Student: Which surface of the target does the binder cover?

Tutor: The target is a VOC domain-containing protein from Actinoplanes sp. TBRC 11911. A helical minibinder of 90 residues covers a face of its beta strands, where hydrophobic and charged side chains mingle, along with nearby loops and its C-terminal helix. Every structure and outcome here is predicted, with no binding measurements involved.

Student: The target sequence is: MQILRTLVRIVVDSLDDSLPLFEDLTDTTGIRFPYREWQIGIAQDFLLVQIPAGTGPAWVIQALCVVDELSETLQTLTDGGAEILRGPTDVPSGRNIIARHSDGMVIEYLLPNADMAKLLQTAG

The starting binder is: SFKLLIEVLKIILKMLKEAIKNNPDYQQFYDFFKEKLEEAKEAKEAVEAAGGGGEGGEEVAEAEEEAEEEAKNYARAFLAIDLIPSTFYQ

In silico complex, binder last:
């Protein structure tokens, strides 16, 4: 079992203020798009989400780890004392597990399907 | 390259079309990326027309490089999109 890629999810107050910094740090032109009342920005491996004030703490997942195997990942998580919040479950990008670690961090572990693996090779 | 950008967008749309069968909230993402696919096709045609349809000057090469970088960003964007509906509606 190996972690192949880690993406960071960051909740921000203002995407207009935050995305340019990450574009500069990564030396990329990011993209942004709306989803419902949220604004999503991506620069390289940084996934920024602007959530309307007053909606409360909506965040449960702080990082995504792409893995090459899921059964051993699950065993390692449970042996390490992590709580399995969801999964293994099929999702559009493959099959995932969402786990809460002992420090309170919530991390998604994704085994990509063939289409998602192809996209990840493209992303480099 | 515009070829890579269009291919990436088509793969994303294929995955979203399947996702919509189980969760109509993905329709908003499908509409977004479909518009981007059409924009990419139009941009490719515009660059080819400006270069005379062959390997033109440095402007065509720069546009192809920019399209390749955009393709990489869209590939990463799908990871963000895949997580959002499942994260907020447990």
């Amino acid at each position: 079992m190996q972690i192949l890629r880690t993406l960071v999810r960051i909740v921000v107050d203002s995407l207009d203020d935050s995305l340019p910094l990450f574009e500069d740090l990564t030396d990329t032109t990011g993209i942004r798009f709306p989803y419902r009342e949220w604004q999503i920005g991506i620069a390289q491996d940084f996934l920024l989400v602007q959530i309307p004030a007053g909606t409360g703490p909506a965040w449960v997942i702080q990082a995504l780890c792409v893995v090459d195997e899921l059964s051993e990942t699950l065993q390692t998580l449970t042996d390490g004392g992590a709580e399995i919040l969801r999964g293994p479950t099929d999702v559009p990008s493959g099959r995932n597990i969402i786990a809460r670690h002992s420090d309170g961090m919530v991390i998604e572990y994704l085994l990509p399907n063939a289409d998602m693996a192809k996209l990840l090779q493209t992303a480099g | 390259s515009f070829k890579l950008l269009i291919e990436v967008l088509k793969i994303i749309l294929k995955m979203l079309k399947e996702a919509i069968k189980n969760n109509p909230d993905y329709q908003q993402f499908y509409d977004f990326f479909k518009e981007k696919l059409e924009e990419a096709k139009e941009a490719k045609e515009a660059v080819e027309a400006a270069g005379g349809g062959g390997e033109g000057g440095e402007e065509v090469a720069e546009a192809e490089e920019e399209a390749e970088e955009e393709a990489k960003n869209y590939a990463r964007a799908f990871l963000a999109i895949d997580l959002i509906p499942s994260t907020f509606y447990q």

How do they meet?

Tutor: Binder helix 1 lies against target Asp115, Leu119 and Thr122. Helix 2 meets target Phe33, Tyr35 and Arg36, while helix 3 runs across the strands. Each step makes substitutions in the baseline, the best binder so far.

Student: What does R76K/L79Y do?

Tutor: It is predicted to diminish binding. In helix 3, Lys76 lacks the arginine's salt bridge to target Asp45 and its hydrogen bond to the Ala123 backbone. Binder Tyr79 still touches target Leu7, Met116 and Leu120, adding a hydrogen bond to Arg5. That aliphatic patch may prefer leucine, but either substitution could be responsible.

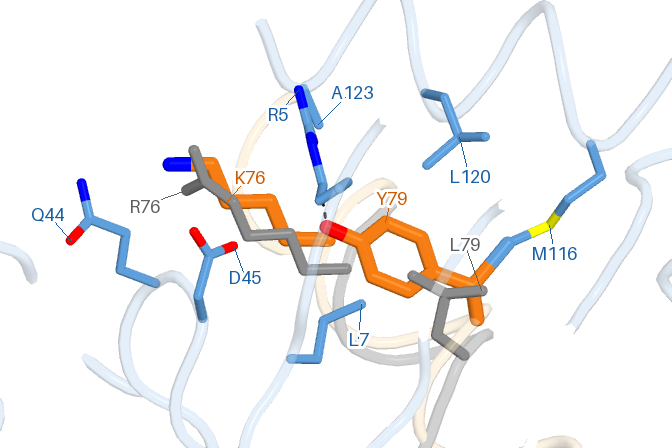
R76K/L79Y near target Arg5, Leu7, Asp45 and Met116, with old side chains gray, new ones orange and target residues blue. These views use one predicted model apiece and draw its polar contacts as dashes; only those that persist from model to model count as bonds in the text.

Student: And M15Y/Y89A?

Tutor: This pair underperforms in silico. In helix 1, Tyr15 gives up methionine's contacts with target Ser93 and Met116, reaching Asn113 and hydrogen bonding to Asp115. In the binder's tail, Ala89 loses the tyrosine's hydrogen bond and packing with target Arg36. The gains apparently fail to cover the losses.

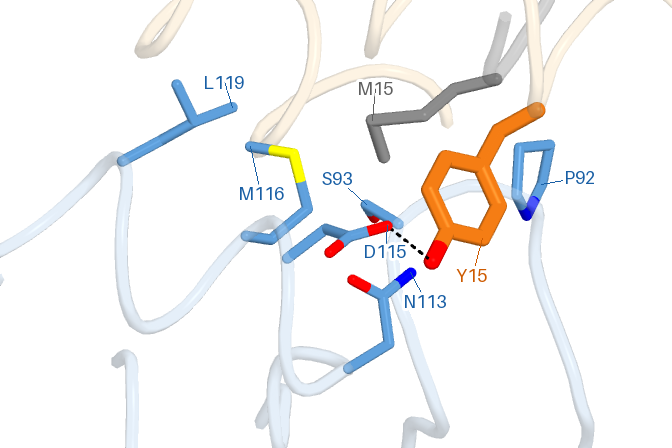
M15Y beside target Ser93, Asn113, Asp115 and Met116.

Student: What about L4T/K14N?

Tutor: Predicted binding is about the same. Both shorter side chains in helix 1 only graze their target partners, Thr122 and Asp115, and the salt bridge to Asp115 disappears. Those contacts seem dispensable. The starting design remains the baseline.

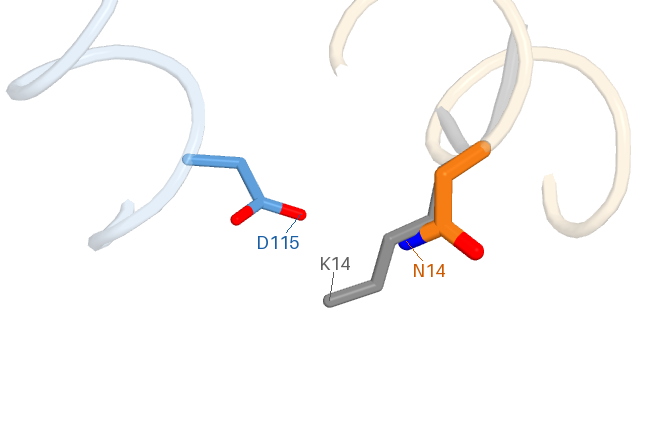
K14N beside target Asp115.

Student: How does Q28E/K34E fare?

Tutor: It is computed to be favorable and becomes the baseline. The contacts don't explain why: Glu28 in helix 2 touches target Tyr35 and bonds to the Arg36 backbone just as glutamine does, and binder position 34 has no steady partner. Extra negative charge might suit target Arg36, but that is an inference.

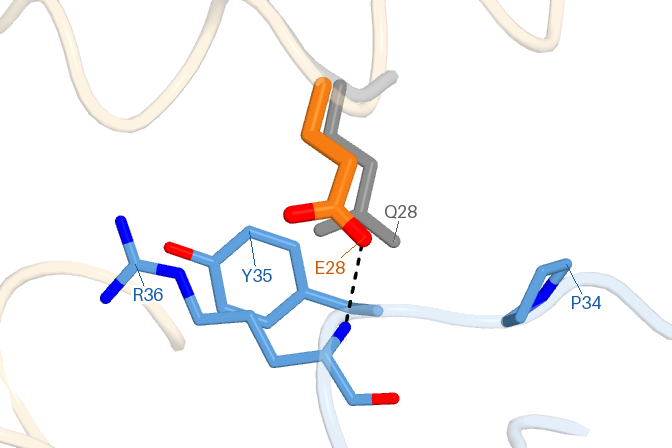
Q28E with target Pro34, Tyr35 and Arg36.

Student: What happens with A80W/F88M?

Tutor: The design is predicted to bind worse. Binder Ala80 sits lightly over the strands, whereas tryptophan presses against target Leu7, Val8, Arg9, Leu47, Ala63 and Leu64. Binder Met88 retains phenylalanine's contact with target Trp38. The bulky indole may disturb the seating of helix 3, though the lost ring at 88 could also matter.

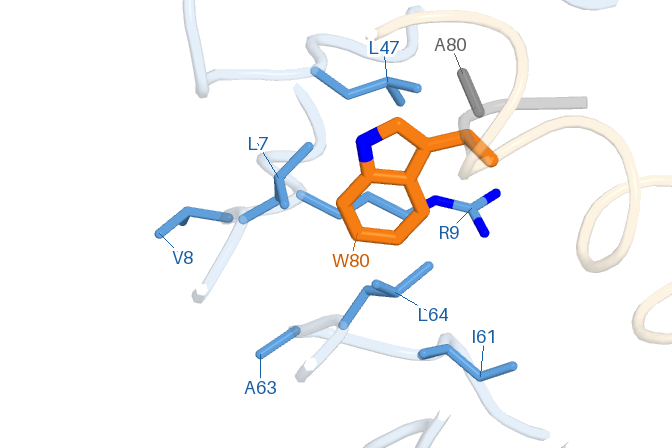
A80W among target Leu7, Arg9, Leu47 and Leu64.

Student: And V8W/F33S?

Tutor: It underperforms by a wide margin in silico. Binder Val8 touches target Leu119 and Thr122, but tryptophan keeps only Leu119, and neighboring helix 1 contacts fall away. Binder Ser33 loses a faint contact with the target's own Phe33. Crowding between the helices or poorer packing within the binder could contribute.

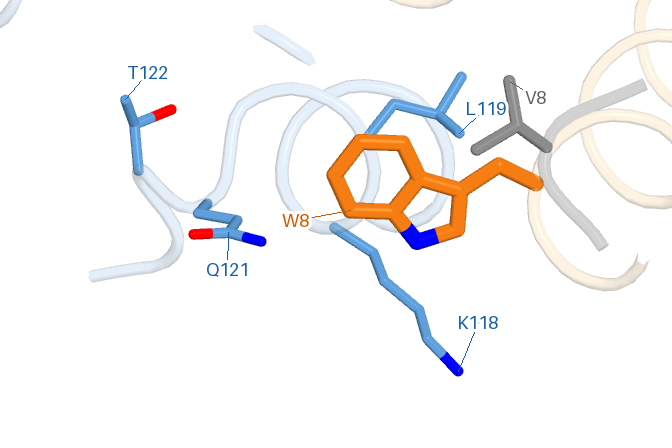
V8W near target Lys118, Leu119 and Thr122.

Student: What does R76K/L83Q do?

Tutor: It is predicted to boost binding, and both substitutions carry forward. Binder Lys76 loses the salt bridge to target Asp45 but keeps a hydrogen bond to the Gln44 backbone. Binder Gln83 touches target Ile61 and Glu108, as leucine does. An amide may be more comfortable beside that carboxylate, although the contacts offer no clear explanation.

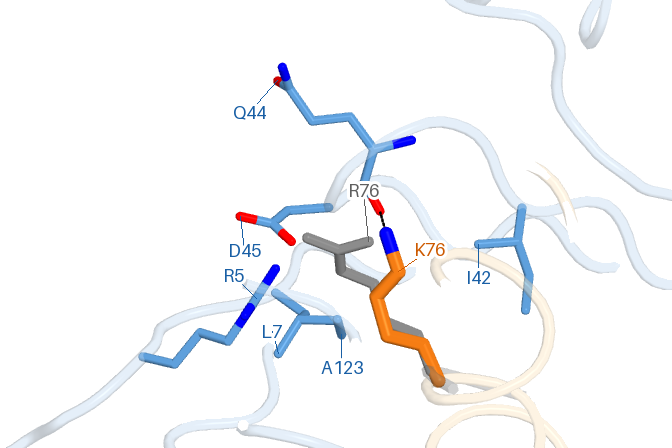
R76K with target Arg5, Gln44, Asp45 and Ala123.

Student: How about F33Y/A75K?

Tutor: That is computed to be unfavorable. Binder Ala75 nestles against target Leu119, Thr122 and Ala123. Lysine hydrogen bonds to their backbones but brings positive charge near target Arg5, which may offset the gain. Meanwhile, binder Tyr33 loses contact with target Phe33.

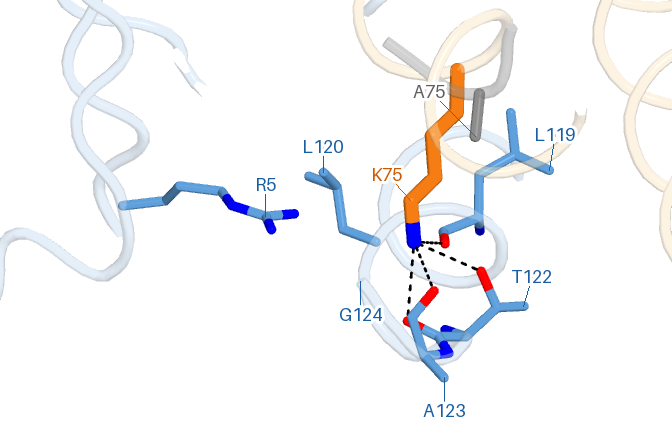
A75K near target Arg5, Leu119, Thr122 and Ala123.

Student: And Y74V/K76R?

Tutor: This design is predicted to bind far worse. Binder Val74 scarcely reaches target Ile31, on which the tyrosine rests. Binder Arg76 regains the salt bridge to target Asp45, while helix 2 loses contacts along target Phe33 to Tyr35. The local changes alone don't account for so large a drop.

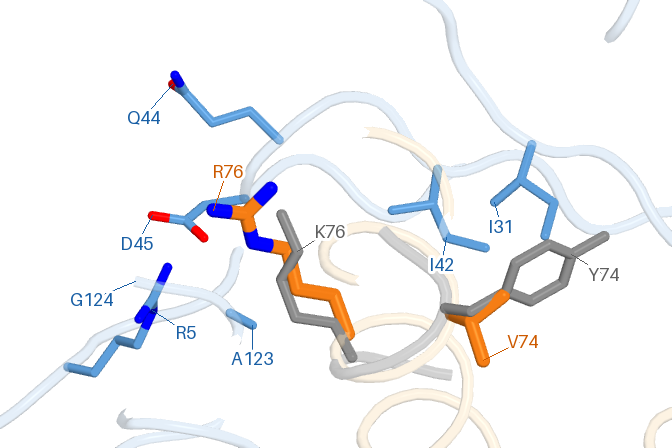
Y74V/K76R with target Arg5, Ile31, Gln44 and Asp45.

Student: What about K76R/Q83W?

Tutor: It is level with the baseline in silico, so neither is kept. Binder Arg76 again pairs with target Asp45, and binder Trp83 leaves target Glu108 to spread over Arg9, Trp38, Val60 and Ile61. Binder Ile84 loses target Ile40, so gains and losses may cancel.

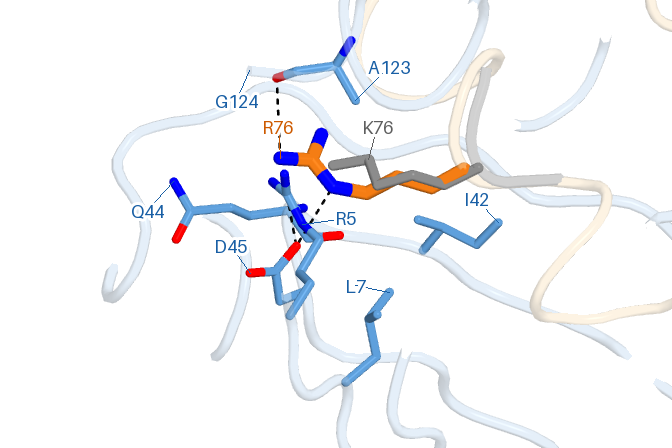
K76R beside target Arg5, Gln44, Asp45 and Ala123.

Student: How does I81M/Q83E compare?

Tutor: It is computed to be neutral, and the baseline stays. Binder Met81 covers target Phe33 as isoleucine does. Binder Glu83 gains a salt bridge to target Arg86 and a hydrogen bond to Asn96, but repulsion from target Glu108 may cancel their benefit.

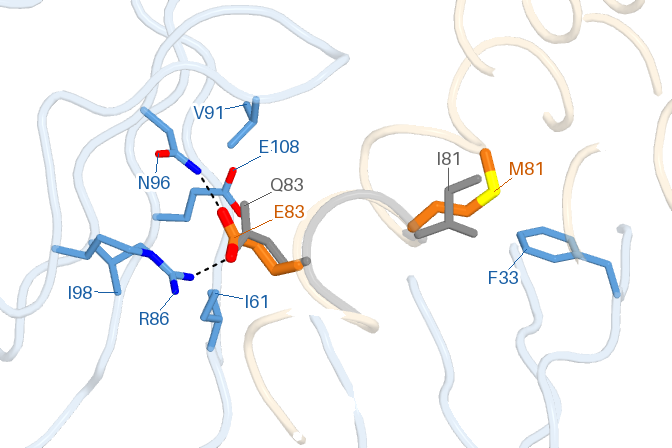
I81M/Q83E with target Phe33, Arg86, Asn96 and Glu108.

Student: What comes of K76I/P85I?

Tutor: It outperforms the baseline in silico and replaces it. Binder Ile76 gives up the bond to target Gln44, but lies against Arg5 and Ala123 without lysine's charge repulsion. Binder Ile85 settles on target Tyr35, which proline only brushes. Removing proline may also steady helix 3, though the two substitutions cannot be separated here.

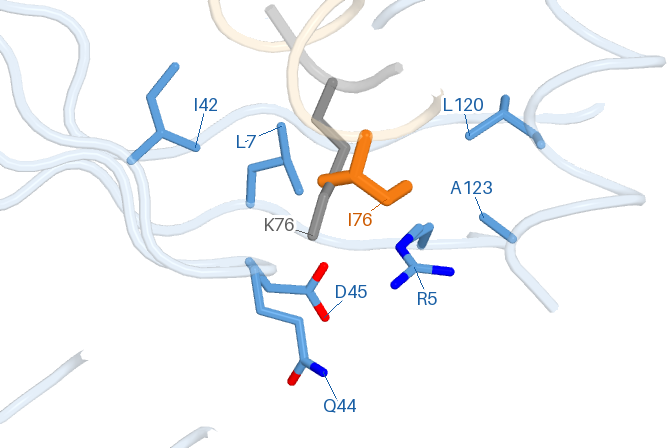
K76I near target Arg5, Gln44 and Ala123.

Student: And Q83N/S86Y?

Tutor: The pair is predicted to diminish binding. Binder Gln83 now rests on target Leu64, and asparagine exchanges that for hydrogen bonds to Arg9 and Glu108. Binder Tyr86 touches target Arg86 and Val91 but loses the backbone hydrogen bond to Arg86. Binder Asp25 also lets go of target Tyr35, so the new bonds may come at a cost elsewhere.

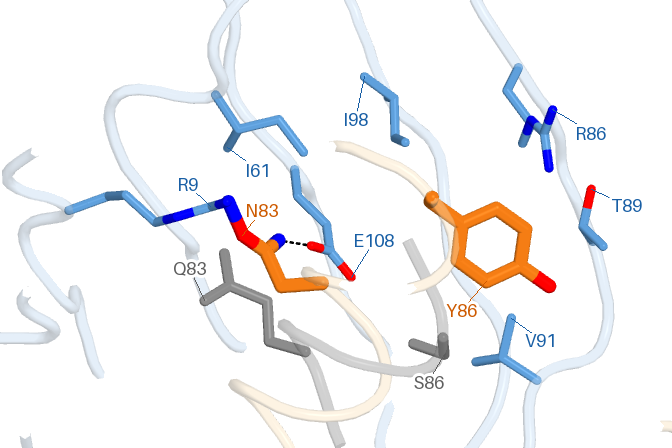
Q83N/S86Y with target Arg9, Arg86, Val91 and Glu108.

Student: What does E7N/I85V do?

Tutor: Predicted binding hardly changes, and neither is kept. Binder Asn7 drops a marginal contact with target Lys118, while binder Val85 still reaches target Tyr35. A smaller branched side chain seems sufficient there.

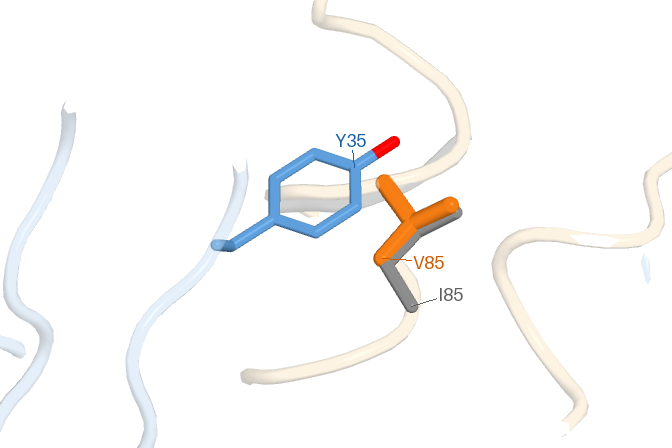
I85V beside target Tyr35.

Student: How about A19Y/I84W?

Tutor: It is computed to be strongly unfavorable. Binder Ile84 fits among target Tyr35, Trp38, Ile40 and Leu47, whereas tryptophan leaves Leu47 and extends to Val49 and Ile51. Binder Tyr19 keeps target Pro92 and adds a bond to the Val91 backbone, but binder Asp82 and Ser86 lose packing nearby. The added bulk may push the binder out of position.

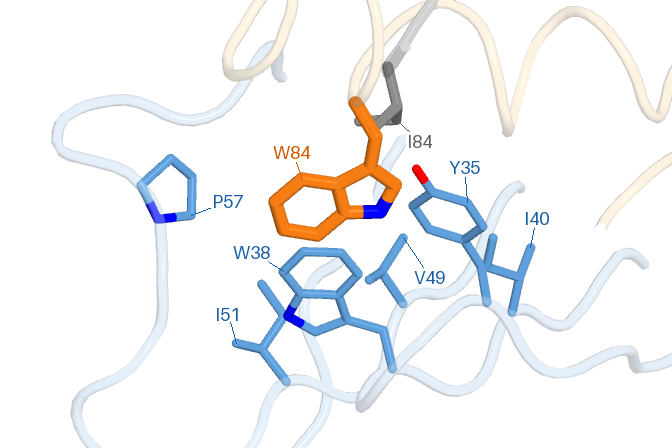
I84W among target Tyr35, Trp38, Ile40, Val49 and Ile51, with the old binder laid onto the new pose.

Student: And D25T/I85Y?

Tutor: This underperforms in silico. Binder Asp25 forms a salt bridge with target Arg36 and both touches and hydrogen bonds to Tyr35, while threonine offers only a backbone bond to Tyr35. Binder Tyr85 loses steady contact altogether. Both substitutions appear to loosen the hold on the same target edge.

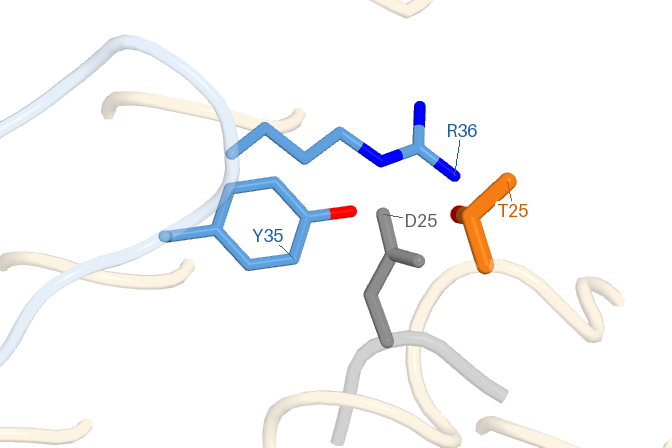
D25T with target Tyr35 and Arg36.

Student: What happens with D25I/Y89F?

Tutor: It is predicted to bind worse. Binder Ile25 touches target Tyr35 and Arg36 but cannot make aspartate's polar bonds. Binder Phe89 trades a hydrogen bond to target Glu37 for packing against Tyr35 and Trp38. This edge seems to favor polar partners, and a new salt bridge from binder Glu28 to target Arg36 does not rescue the pair.

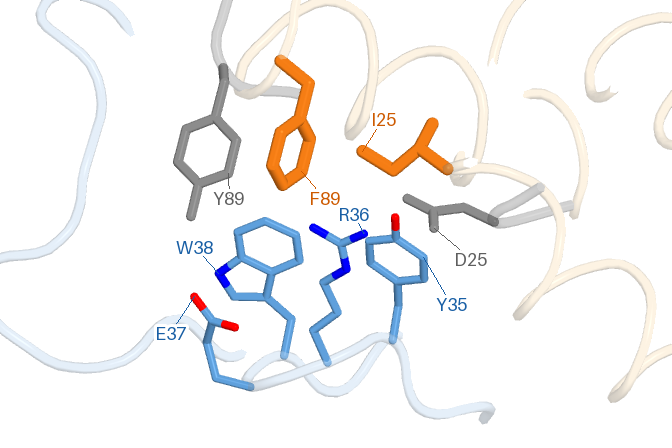
D25I/Y89F along target Tyr35, Arg36, Glu37 and Trp38.

Student: What about Y26Q/Y74R?

Tutor: It is predicted to diminish binding sharply. Binder Gln26 leaves target Pro92 for Tyr35, and binder Arg74 loses target Ile31. Binder Ala19 and Asp25 also lose their respective contacts with target Pro92 and Tyr35, suggesting a wider rearrangement.

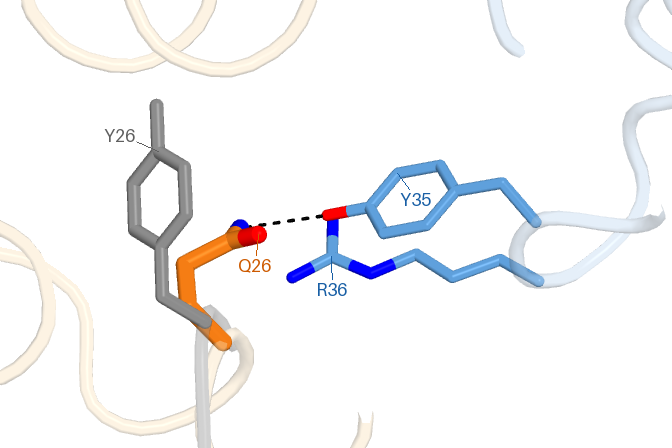
Y26Q near target Tyr35 and Arg36, with the old binder laid onto the new pose.

Student: And Y74K/Q83N?

Tutor: It roughly matches the baseline in silico and is not kept. Binder Lys74 loses target Ile31, while binder Asn83 bonds to target Arg9 and Glu108, this time keeping Leu64. Either those bonds compensate, or the Ile31 contact matters less than the other steps at position 74 suggest.

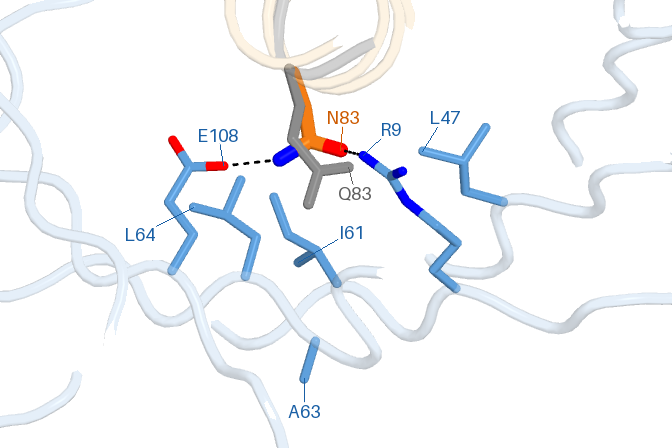
Q83N with target Arg9, Leu64 and Glu108.

Student: Which design is best overall?

Tutor: The one carrying Q28E/K34E/R76I/L83Q/P85I relative to the start. It is predicted to bind far better than the starting design, and its interface is modelled with confidence.

Its sequence is: SFKLLIEVLKIILKMLKEAIKNNPDYQEFYDFFEEKLEEAKEAKEAVEAAGGGGEGGEEVAEAEEEAEEEAKNYAIAFLAIDQIISTFYQ

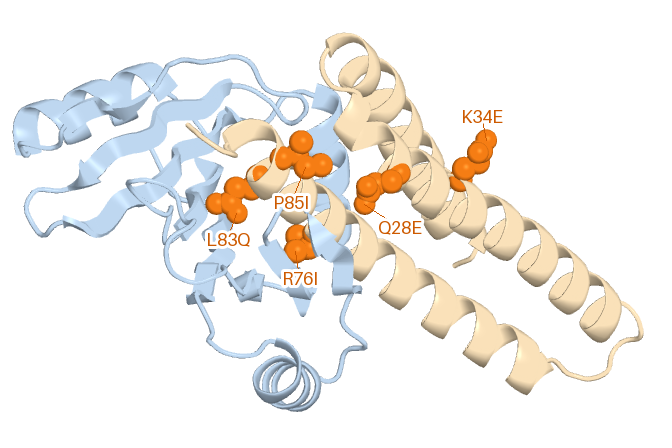
The final complex, with the target pale blue, the binder pale orange and side chains that differ from the start as orange spheres.

Student: What does this target want from a binder?

Tutor: The predictions favor a helix 3 that lays modestly sized hydrophobic side chains across the strands: Leu79 against target Leu7 and Met116, Ala80 over target Ile42 and Leu47, Ile84 among target Tyr35, Trp38 and Ile40, and isoleucine or valine at 85 on target Tyr35. Uncharged Ile76 appears to suit the space by target Arg5, with no need for a salt bridge to Asp45. Binder position 83 tolerates varied chemistry, with glutamine in the best design, and binder Asp82 hydrogen bonds to target Ser93.

Elsewhere on the binder, they favor Asp25 facing target Tyr35 and Arg36, a more acidic helix 2, Tyr26 on target Pro92, and Val8, Met15 and Ala75 against the target's C-terminal helix. They disfavor large aromatics at binder positions 8, 19, 80 and 84, added positive charge near target Arg5, and removal of binder Asp25. Because the substitutions come in pairs, each preference is an inference, but extra contacts alone are a poor guide to predicted binding.